Shaping a nanobody against an AP lyase

The starting design is a 113-residue nanobody (VHH) that rests its three CDR loops on a mostly helical patch of the DNA-(apurinic or apyrimidinic site) lyase from Candidatus Nanohaloarchaea. Every complex here is a computed model, and every binding outcome is a prediction drawn from it, not a measurement.

Target, possibly one domain of the enzyme: MSQPTFSDAEKGLKINQRIKPDDLEKTRDWFVENIKGLGMKGGSHFLRNIGYGNRFAILSSHTVSVLHELDVLKFSEPPKNRKEYLEAEKKVQAFSDEIGIGIQALDLILWSYRTEKVFK

Starting binder: QVQLVESGGGLVQPGRSLRLSCAASGYTGSFIYMAWYRQAPGKQRELVASILLGGFTTYADSVKGRFTISRDNGKNTVYLQMNSLKPEDTAVYYCNVGFKNYWGQGTQVTVSS

Modelled complex:
Amino acid sequence: MSQPTFSDAEKGLKINQRIKPDDLEKTRDWFVENIKGLGMKGGSHFLRNIGYGNRFAILSSHTVSVLHELDVLKFSEPPKNRKEYLEAEKKVQAFSDEIGIGIQALDLILWSYRTEKVFK
Amino acid sequence: QVQLVESGGGLVQPGRSLRLSCAASGYTGSFIYMAWYRQAPGKQRELVASILLGGFTTYADSVKGRFTISRDNGKNTVYLQMNSLKPEDTAVYYCNVGFKNYWGQGTQVTVSS
Repeated sequence: MSQPTFSDAEKGLKINQRIKPDDLEKTRDWFVENIKGLGMKGGSHFLRNIGYGNRFAILSSHTVSVLHELDVLKFSEPPKNRKEYLEAEKKVQAFSDEIGIGIQALDLILWSYRTEKVFK
Repeated sequence: QVQLVESGGGLVQPGRSLRLSCAASGYTGSFIYMAWYRQAPGKQRELVASILLGGFTTYADSVKGRFTISRDNGKNTVYLQMNSLKPEDTAVYYCNVGFKNYWGQGTQVTVSS
């Protein structure tokens, strides 16, 4: 059973050397390409969790469904490859910029709509 | 078909108030995104205020503290209360629901002495 694990990152010095704050998209690509089982969503989530990637979208099926209902995205299914992920992410970035809600806060707001607990 | 009916525009003196309304019909459920945009002559259409389902709001810097967006989900209606109006607020105001999907025809607001 192989799983991506950053606990193997007792090589933590090497991970820090791979984070290039000047080009976080290439940084995400490196982790996606080099960490077994890490996709674009997982790479975006990882970098956000360690303080980088504040412009990355976390494109879960729930978030994509709400973004489709908003007509920010034309498709209701999560991106299946890097190209689709980047295209969808650019649209979320533009939406975030236009309405003045940062992507991290927007993720939480969009997630809440399916539960309706926050908005009822 | 979704239809938007805007009302409340007009000519007013500086410092006065107006309240814009926009009622959406032909849609079952609640829009997640409702907003007011405006366009002055020779300028690009700009976001004035937006409100998400659940009450999260945003405002253009030029209207913060003076304008208030609100919504009535039972009527699928969005409002813009515009207080302390200035000549710079003169524009056609457009209702938008469904993030740029559906637009009203616009209502003129003119603030002049």

Numbering runs sequentially along each chain, without an antibody scheme. In the binder's CDR1, Ile32 lies against target Leu70 and Tyr113, and Tyr33 against target Phe95 and Ile99. CDR2 covers target Ile99, Ile101, Ile109 and Tyr113. In CDR3, Phe99 meets target Val72, Phe95 and Glu98, while Lys100 forms a salt bridge with that glutamate. Each design is made from, and compared with, the best so far, called the incumbent.

Problem 1. True or false: compared with the starting design, I32N changes predicted binding very little.

Solution. False; predicted binding improves. Binder Asn32 keeps isoleucine's contact with target Leu70, gives up target Tyr113 and hydrogen-bonds to target Glu69. The pose shifts, and binder Phe99 gains a backbone hydrogen bond with target Leu70. An amide probably suits this acidic edge better than a hydrocarbon does. This design becomes the incumbent.

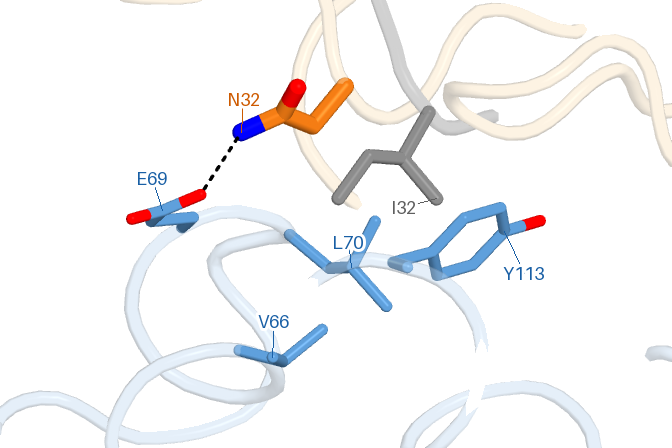
I32N, with the old side chain gray, the new one orange, and target Val66, Glu69, Leu70 and Tyr113 blue. Throughout, dashed lines are the polar contacts of just the one model drawn; the text goes by what most predictions agree on, which may be fewer bonds.

Problem 2. Should S30K/F99Y go into the affinity-maturation round?

Solution. Yes; the pair is predicted to boost binding. Binder Tyr99 retains phenylalanine's backbone bond and packing on target Val72 and Phe95, and adds contact with target Asp71. It also hydrogen-bonds to target Glu98, which loses its bond to binder Tyr37. Binder position 30 has no stable contact before or after, so the new hydroxyl is a plausible cause, though neither mutation is tested alone. Both are carried forward.

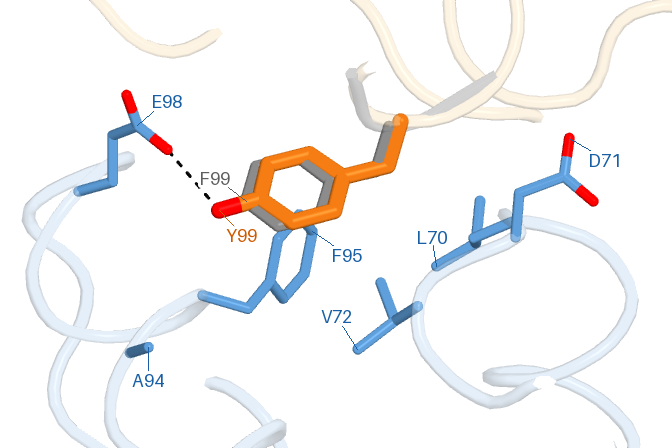
F99Y among target Leu70, Asp71, Val72, Phe95 and Glu98.

Problem 3. Is N32K/Y33I predicted to strengthen or weaken binding?

Solution. It is predicted to weaken it greatly. In the incumbent, Asn32 bonds to target Glu69 and Tyr33 covers target Leu70 and Phe95. The variant cannot be placed reliably, so its contacts are unknown. Losing the amide, the ring or both may be responsible. The incumbent stays.

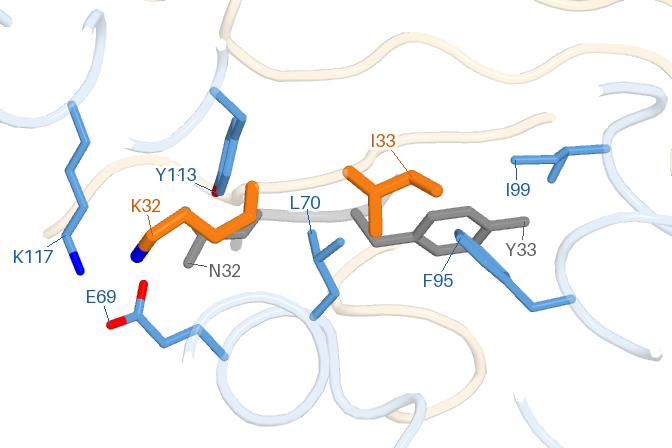
N32K/Y33I with target Glu69, Leu70, Phe95 and Tyr113.

Problem 4. Would you expect G29Y/N32L to bind more tightly or more loosely than the incumbent?

Solution. More loosely, by prediction. Binder position 29 in CDR1 makes no lasting contact either way. Binder Leu32 touches target Glu69, Leu70, Tyr113 and Phe119, but cannot supply asparagine's hydrogen bond, and binder Tyr33 leaves target Leu70. The extra packing apparently fails to compensate. Neither mutation is kept.

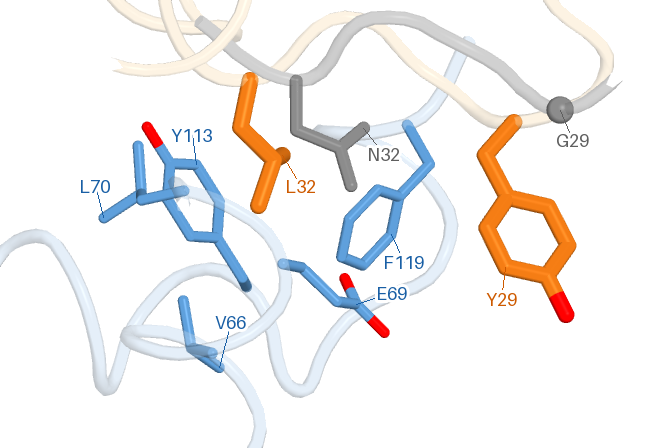
G29Y/N32L with target Glu69, Leu70, Tyr113 and Phe119.

Problem 5. Describe the change in predicted affinity resulting from K30D/N32L.

Solution. Predicted affinity falls. In a shifted pose, binder Asp30 gains a backbone hydrogen bond to target Tyr113, and binder Leu32 rests on target Leu70 and Tyr113. The bond to target Glu69 disappears again, as does binder Tyr33's packing on target Leu70 and Phe95. Leucine, shared with the previous design, is the natural suspect. The incumbent stands.

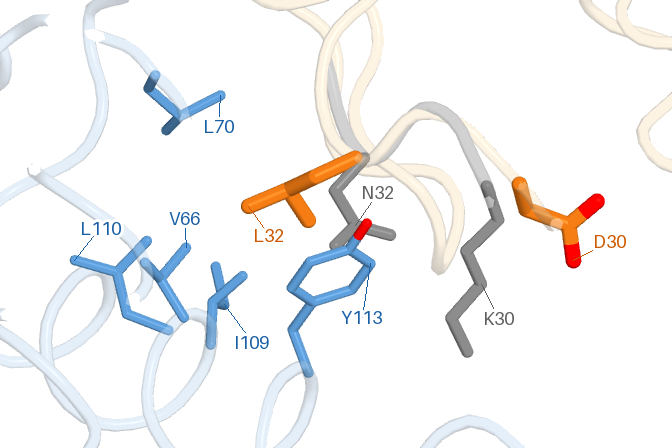
K30D/N32L near target Leu70 and Tyr113, with the old binder laid onto the new pose.

Problem 6. True or false: compared with the incumbent, Y33W/S50P changes predicted binding very little.

Solution. True. Binder Trp33 preserves tyrosine's contacts with target Leu70 and Phe95 and also reaches target Ile99. In CDR2, Ser50 only grazed that isoleucine, and Pro50 has no regular partner. Another large aromatic ring seems acceptable on this hydrophobic surface, but the incumbent is retained.

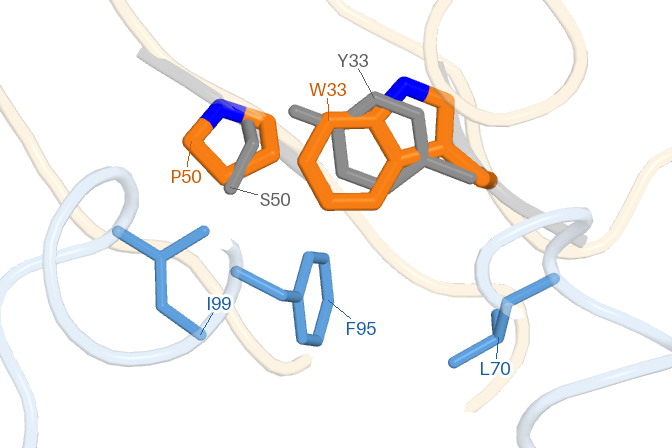
Y33W/S50P with target Leu70, Phe95 and Ile99.

Problem 7. Should Y33V/Y99S go into the affinity-maturation round?

Solution. No; it is predicted to undermine binding severely. The two binder tyrosines both contact target Phe95, and Tyr99 also bonds to target Leu70 and Glu98. No trustworthy pose emerges for the variant, but valine and serine are presumably too small to cover the same surface. Both are discarded.

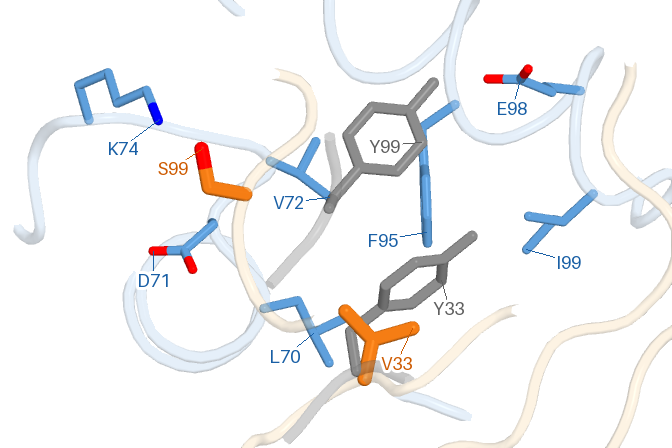
Y33V/Y99S laid onto the earlier design's pose, with target Leu70, Val72, Phe95 and Glu98.

Problem 8. Is G55P/F56N predicted to strengthen or weaken binding?

Solution. It is predicted to strengthen it. In CDR2, neither Gly55 nor Pro55 holds a target contact, and Asn56 touches target Ile109 where phenylalanine also reached target Ile101. The gains lie elsewhere: binder Lys30 forms a salt bridge with target Glu69, and binder Leu53 reaches target Leu110. Proline may stiffen the loop in a useful shape, though the mutations arrive together. This design becomes the incumbent.

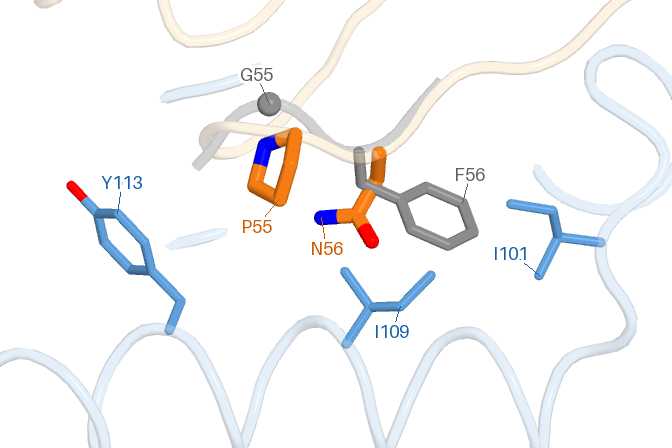
G55P/F56N with target Ile101, Ile109 and Tyr113.

Problem 9. Would you expect S50M/N56F to bind more tightly or more loosely than the incumbent?

Solution. More loosely, in the model. Binder Met50 presses on target Ile99, which serine merely brushed, while binder Phe56 touches target Ile109 as asparagine did. Binder Tyr33, Leu53 and Thr58 lose their packing on target Leu70, Leu110 and Ile99, respectively. Added bulk in CDR2 may unseat its neighbours. The incumbent stays.

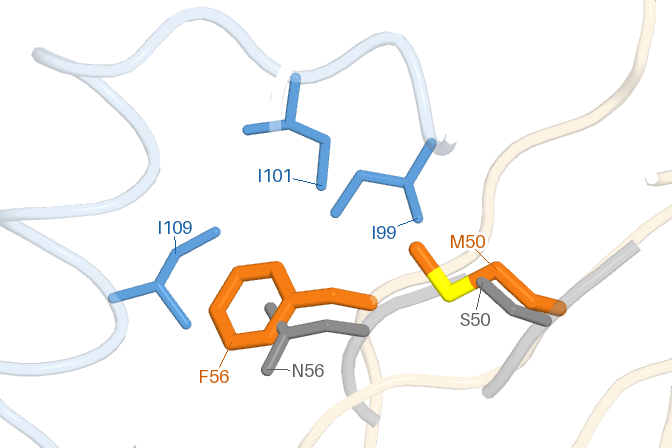
S50M/N56F with target Ile99, Ile101 and Ile109.

Problem 10. Describe the change in predicted affinity resulting from Y27W/Y99I.

Solution. Predicted affinity falls steeply. In CDR1, Trp27 loses the hydrogen bond that Tyr27 made to target Asp71. Isoleucine at binder position 99 keeps only target Phe95, forfeiting both hydrogen bonds and the packing on target Asp71, Val72 and Glu98. That broader loss probably matters more. Neither mutation is kept.

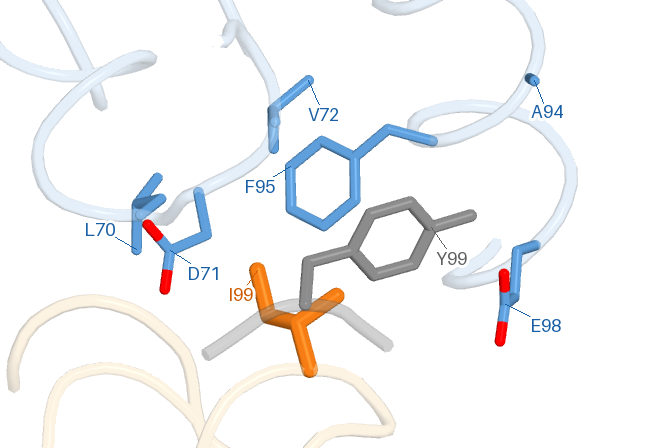
Y99I among target Leu70, Asp71, Val72, Phe95 and Glu98.

Problem 11. True or false: compared with the incumbent, N101G changes predicted binding very little.

Solution. False; predicted binding deteriorates. Binder Asn101 in CDR3 lies against target Asp71 and hydrogen-bonds to it, whereas glycine does neither. Binder Tyr33 and Leu53 also lose some packing. This single mutation shows that the asparagine matters, perhaps by steadying the loop as well as pairing with the acid. It stays.

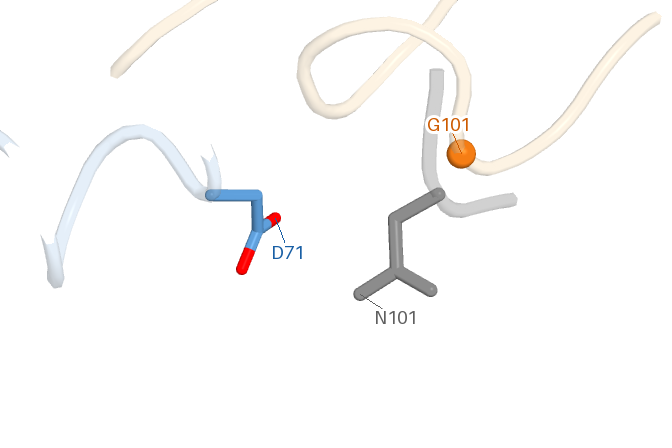
N101G with target Asp71.

Problem 12. Should N56D/T58H go into the affinity-maturation round?

Solution. No; it is expected to undermine binding. Binder position 56 still touches target Ile109, and position 58 still touches target Ile99 and Ile101, so the contacts do not explain the decline. A charge or a bulkier polar ring may sit poorly beside these isoleucines. The incumbent stands.

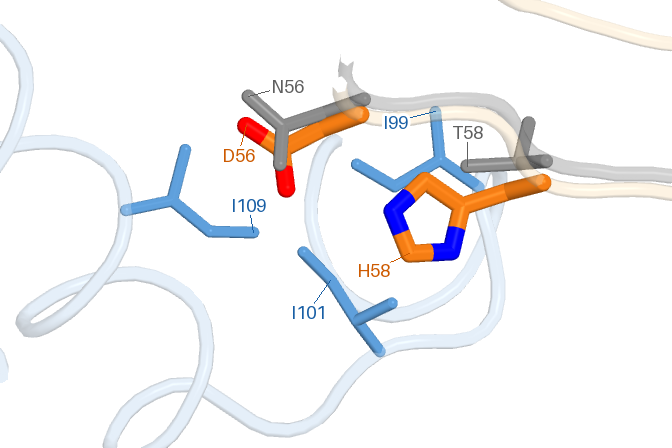
N56D/T58H with target Ile99, Ile101 and Ile109.

Problem 13. Is Y27N/N56Q predicted to strengthen or weaken binding?

Solution. Neither; predicted binding stays about the same. Binder Gln56, another neutral amide, maintains the contact with target Ile109. Binder Asn27 drops tyrosine's hydrogen bond to target Asp71, which suggests that this bond is dispensable. The incumbent is unchanged.

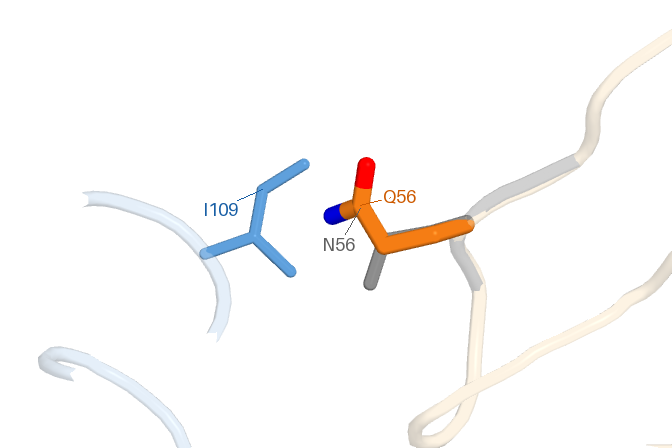
N56Q with target Ile109.

Problem 14. Would you expect Y33V/N56Y to bind more tightly or more loosely than the incumbent?

Solution. Far more loosely, by prediction. Binder Tyr56 still meets target Ile109, but binder Val33 reaches only target Leu70 and loses target Phe95. The backbone bond between binder Tyr99 and target Leu70 also goes. Every design lacking a ring at position 33 has fared very badly, implicating valine, although each carried a second mutation. The incumbent stays.

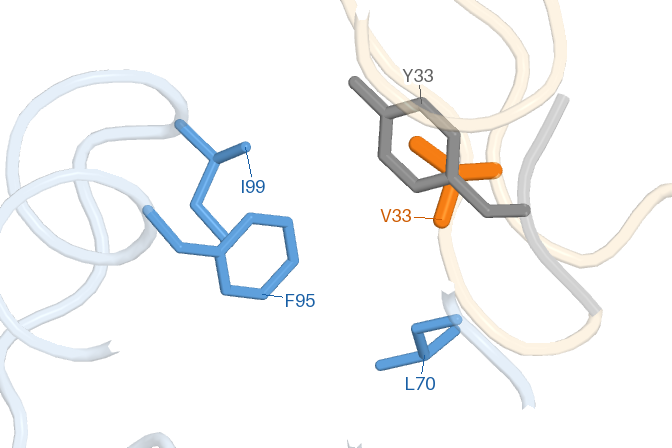
Y33V with target Leu70, Phe95 and Ile99.

Problem 15. Describe the change in predicted affinity resulting from K30Q/N32W.

Solution. Predicted affinity drops sharply. The incumbent's Lys30 pairs with target Glu69, and its Asn32 now hydrogen-bonds to both target Glu69 and Tyr113. The variant finds no dependable placement. Tryptophan may be too large for the asparagine's site, and the lost charge could contribute. Both mutations are dropped.

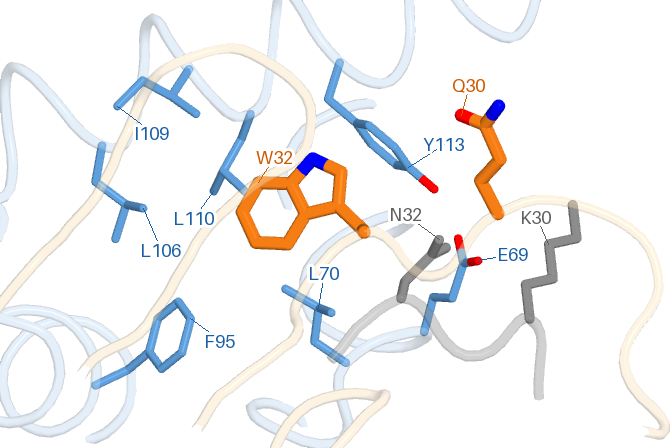
K30Q/N32W with target Glu69, Leu70, Leu110 and Tyr113.

Problem 16. True or false: compared with the incumbent, Y27R changes predicted binding very little.

Solution. True. Binder Arg27 finds no lasting partner, so tyrosine's bond to target Asp71 is lost. The salt bridge from binder Lys30 to target Glu69 goes too. Neither seems essential, perhaps because water competes well for such polar groups. The incumbent is retained.

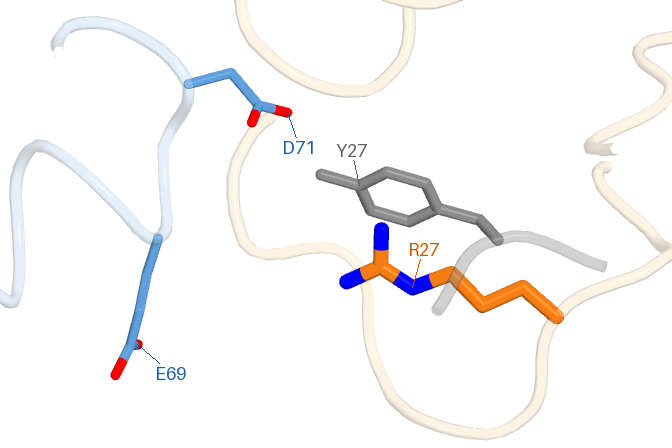
Y27R with target Glu69 and Asp71.

Problem 17. Should N32L/G98Y go into the affinity-maturation round?

Solution. No; it weakens modelled binding. In CDR3, Tyr98 leans on target Asp71, which glycine only skimmed. Binder Leu32 replaces hydrogen bonds with packing on target Glu69, Leu70 and Tyr113, and binder Lys30 loses its salt bridge. As in the other Leu32 designs, binder Tyr33 leaves target Leu70, again pointing to leucine without isolating it. The incumbent stands.

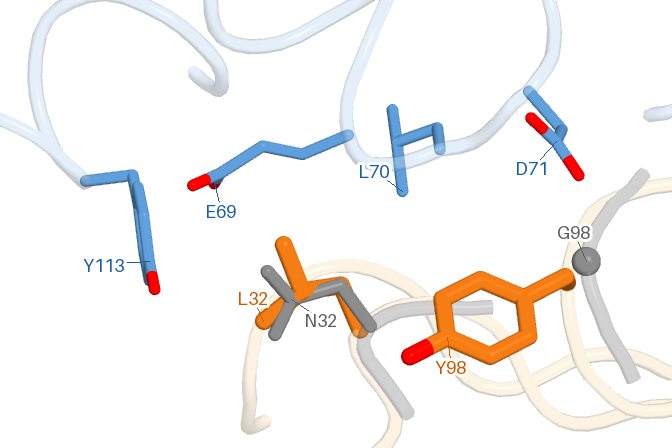
N32L/G98Y with target Glu69, Leu70, Asp71 and Tyr113.

Problem 18. Is K30R predicted to strengthen or weaken binding?

Solution. Neither; predicted binding holds about level. Binder Arg30 keeps the positive charge but trades lysine's salt bridge with target Glu69 for contact with target Glu116. That bridge again looks optional, and the incumbent stays.

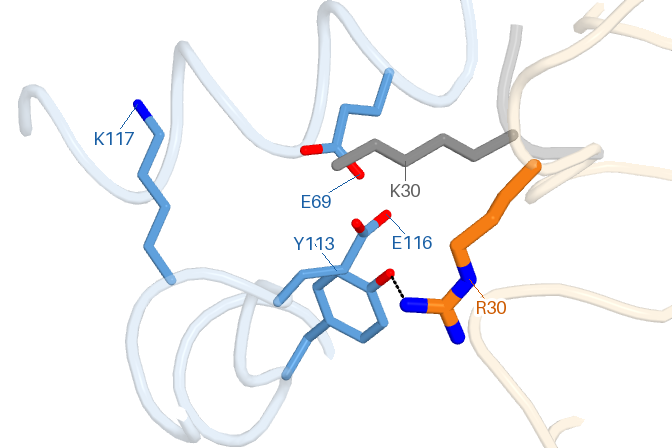
K30R with target Glu69, Tyr113, Glu116 and Lys117.

The best design overall is that of Problem 8, which carries S30K/I32N/G55P/F56N/F99Y. It is predicted to bind far better than the start, with moderate confidence in its modelled interface.

Final binder: QVQLVESGGGLVQPGRSLRLSCAASGYTGKFNYMAWYRQAPGKQRELVASILLGPNTTYADSVKGRFTISRDNGKNTVYLQMNSLKPEDTAVYYCNVGYKNYWGQGTQVTVSS

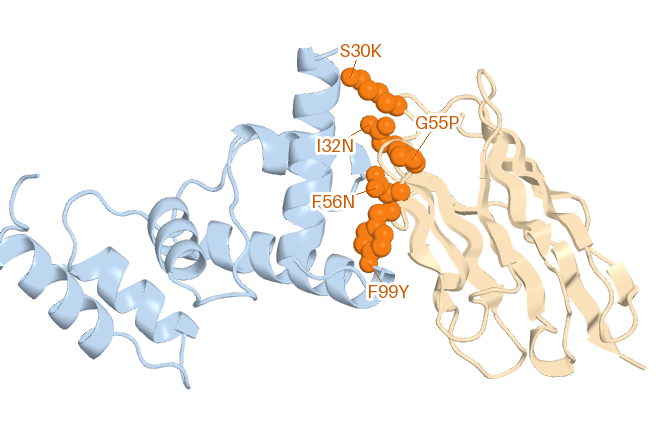
The final complex, with the target pale blue, the binder pale orange and side chains that differ from the start as orange spheres.

This target offers a hydrophobic patch, including Leu70, Phe95, Ile99 and Ile109, alongside the acids Glu69, Asp71 and Glu98. The predictions favor aromatic rings at binder positions 33 and 99: tyrosine or perhaps tryptophan at 33, and at 99 a tyrosine that can also bond to target Glu98. They favor asparagine at binder positions 32 and 101, hydrogen-bonding to target Glu69 and Asp71, respectively. In CDR2 they favor Pro55 together with a neutral amide at 56. Binder Leu47, Leu52 and Leu53 supply packing and Lys100 a salt bridge, though none was varied, while binder positions 27 and 30 tolerate some change.

The predictions argue against shrinking either aromatic anchor, placing hydrophobic or bulky residues at binder position 32, or using glycine at 101. The CDR2 pairs S50M/N56F and N56D/T58H are also disfavored. What fares best in these models is aromatic cover over the hydrophobic patch, with compact hydrogen-bond donors facing the acids.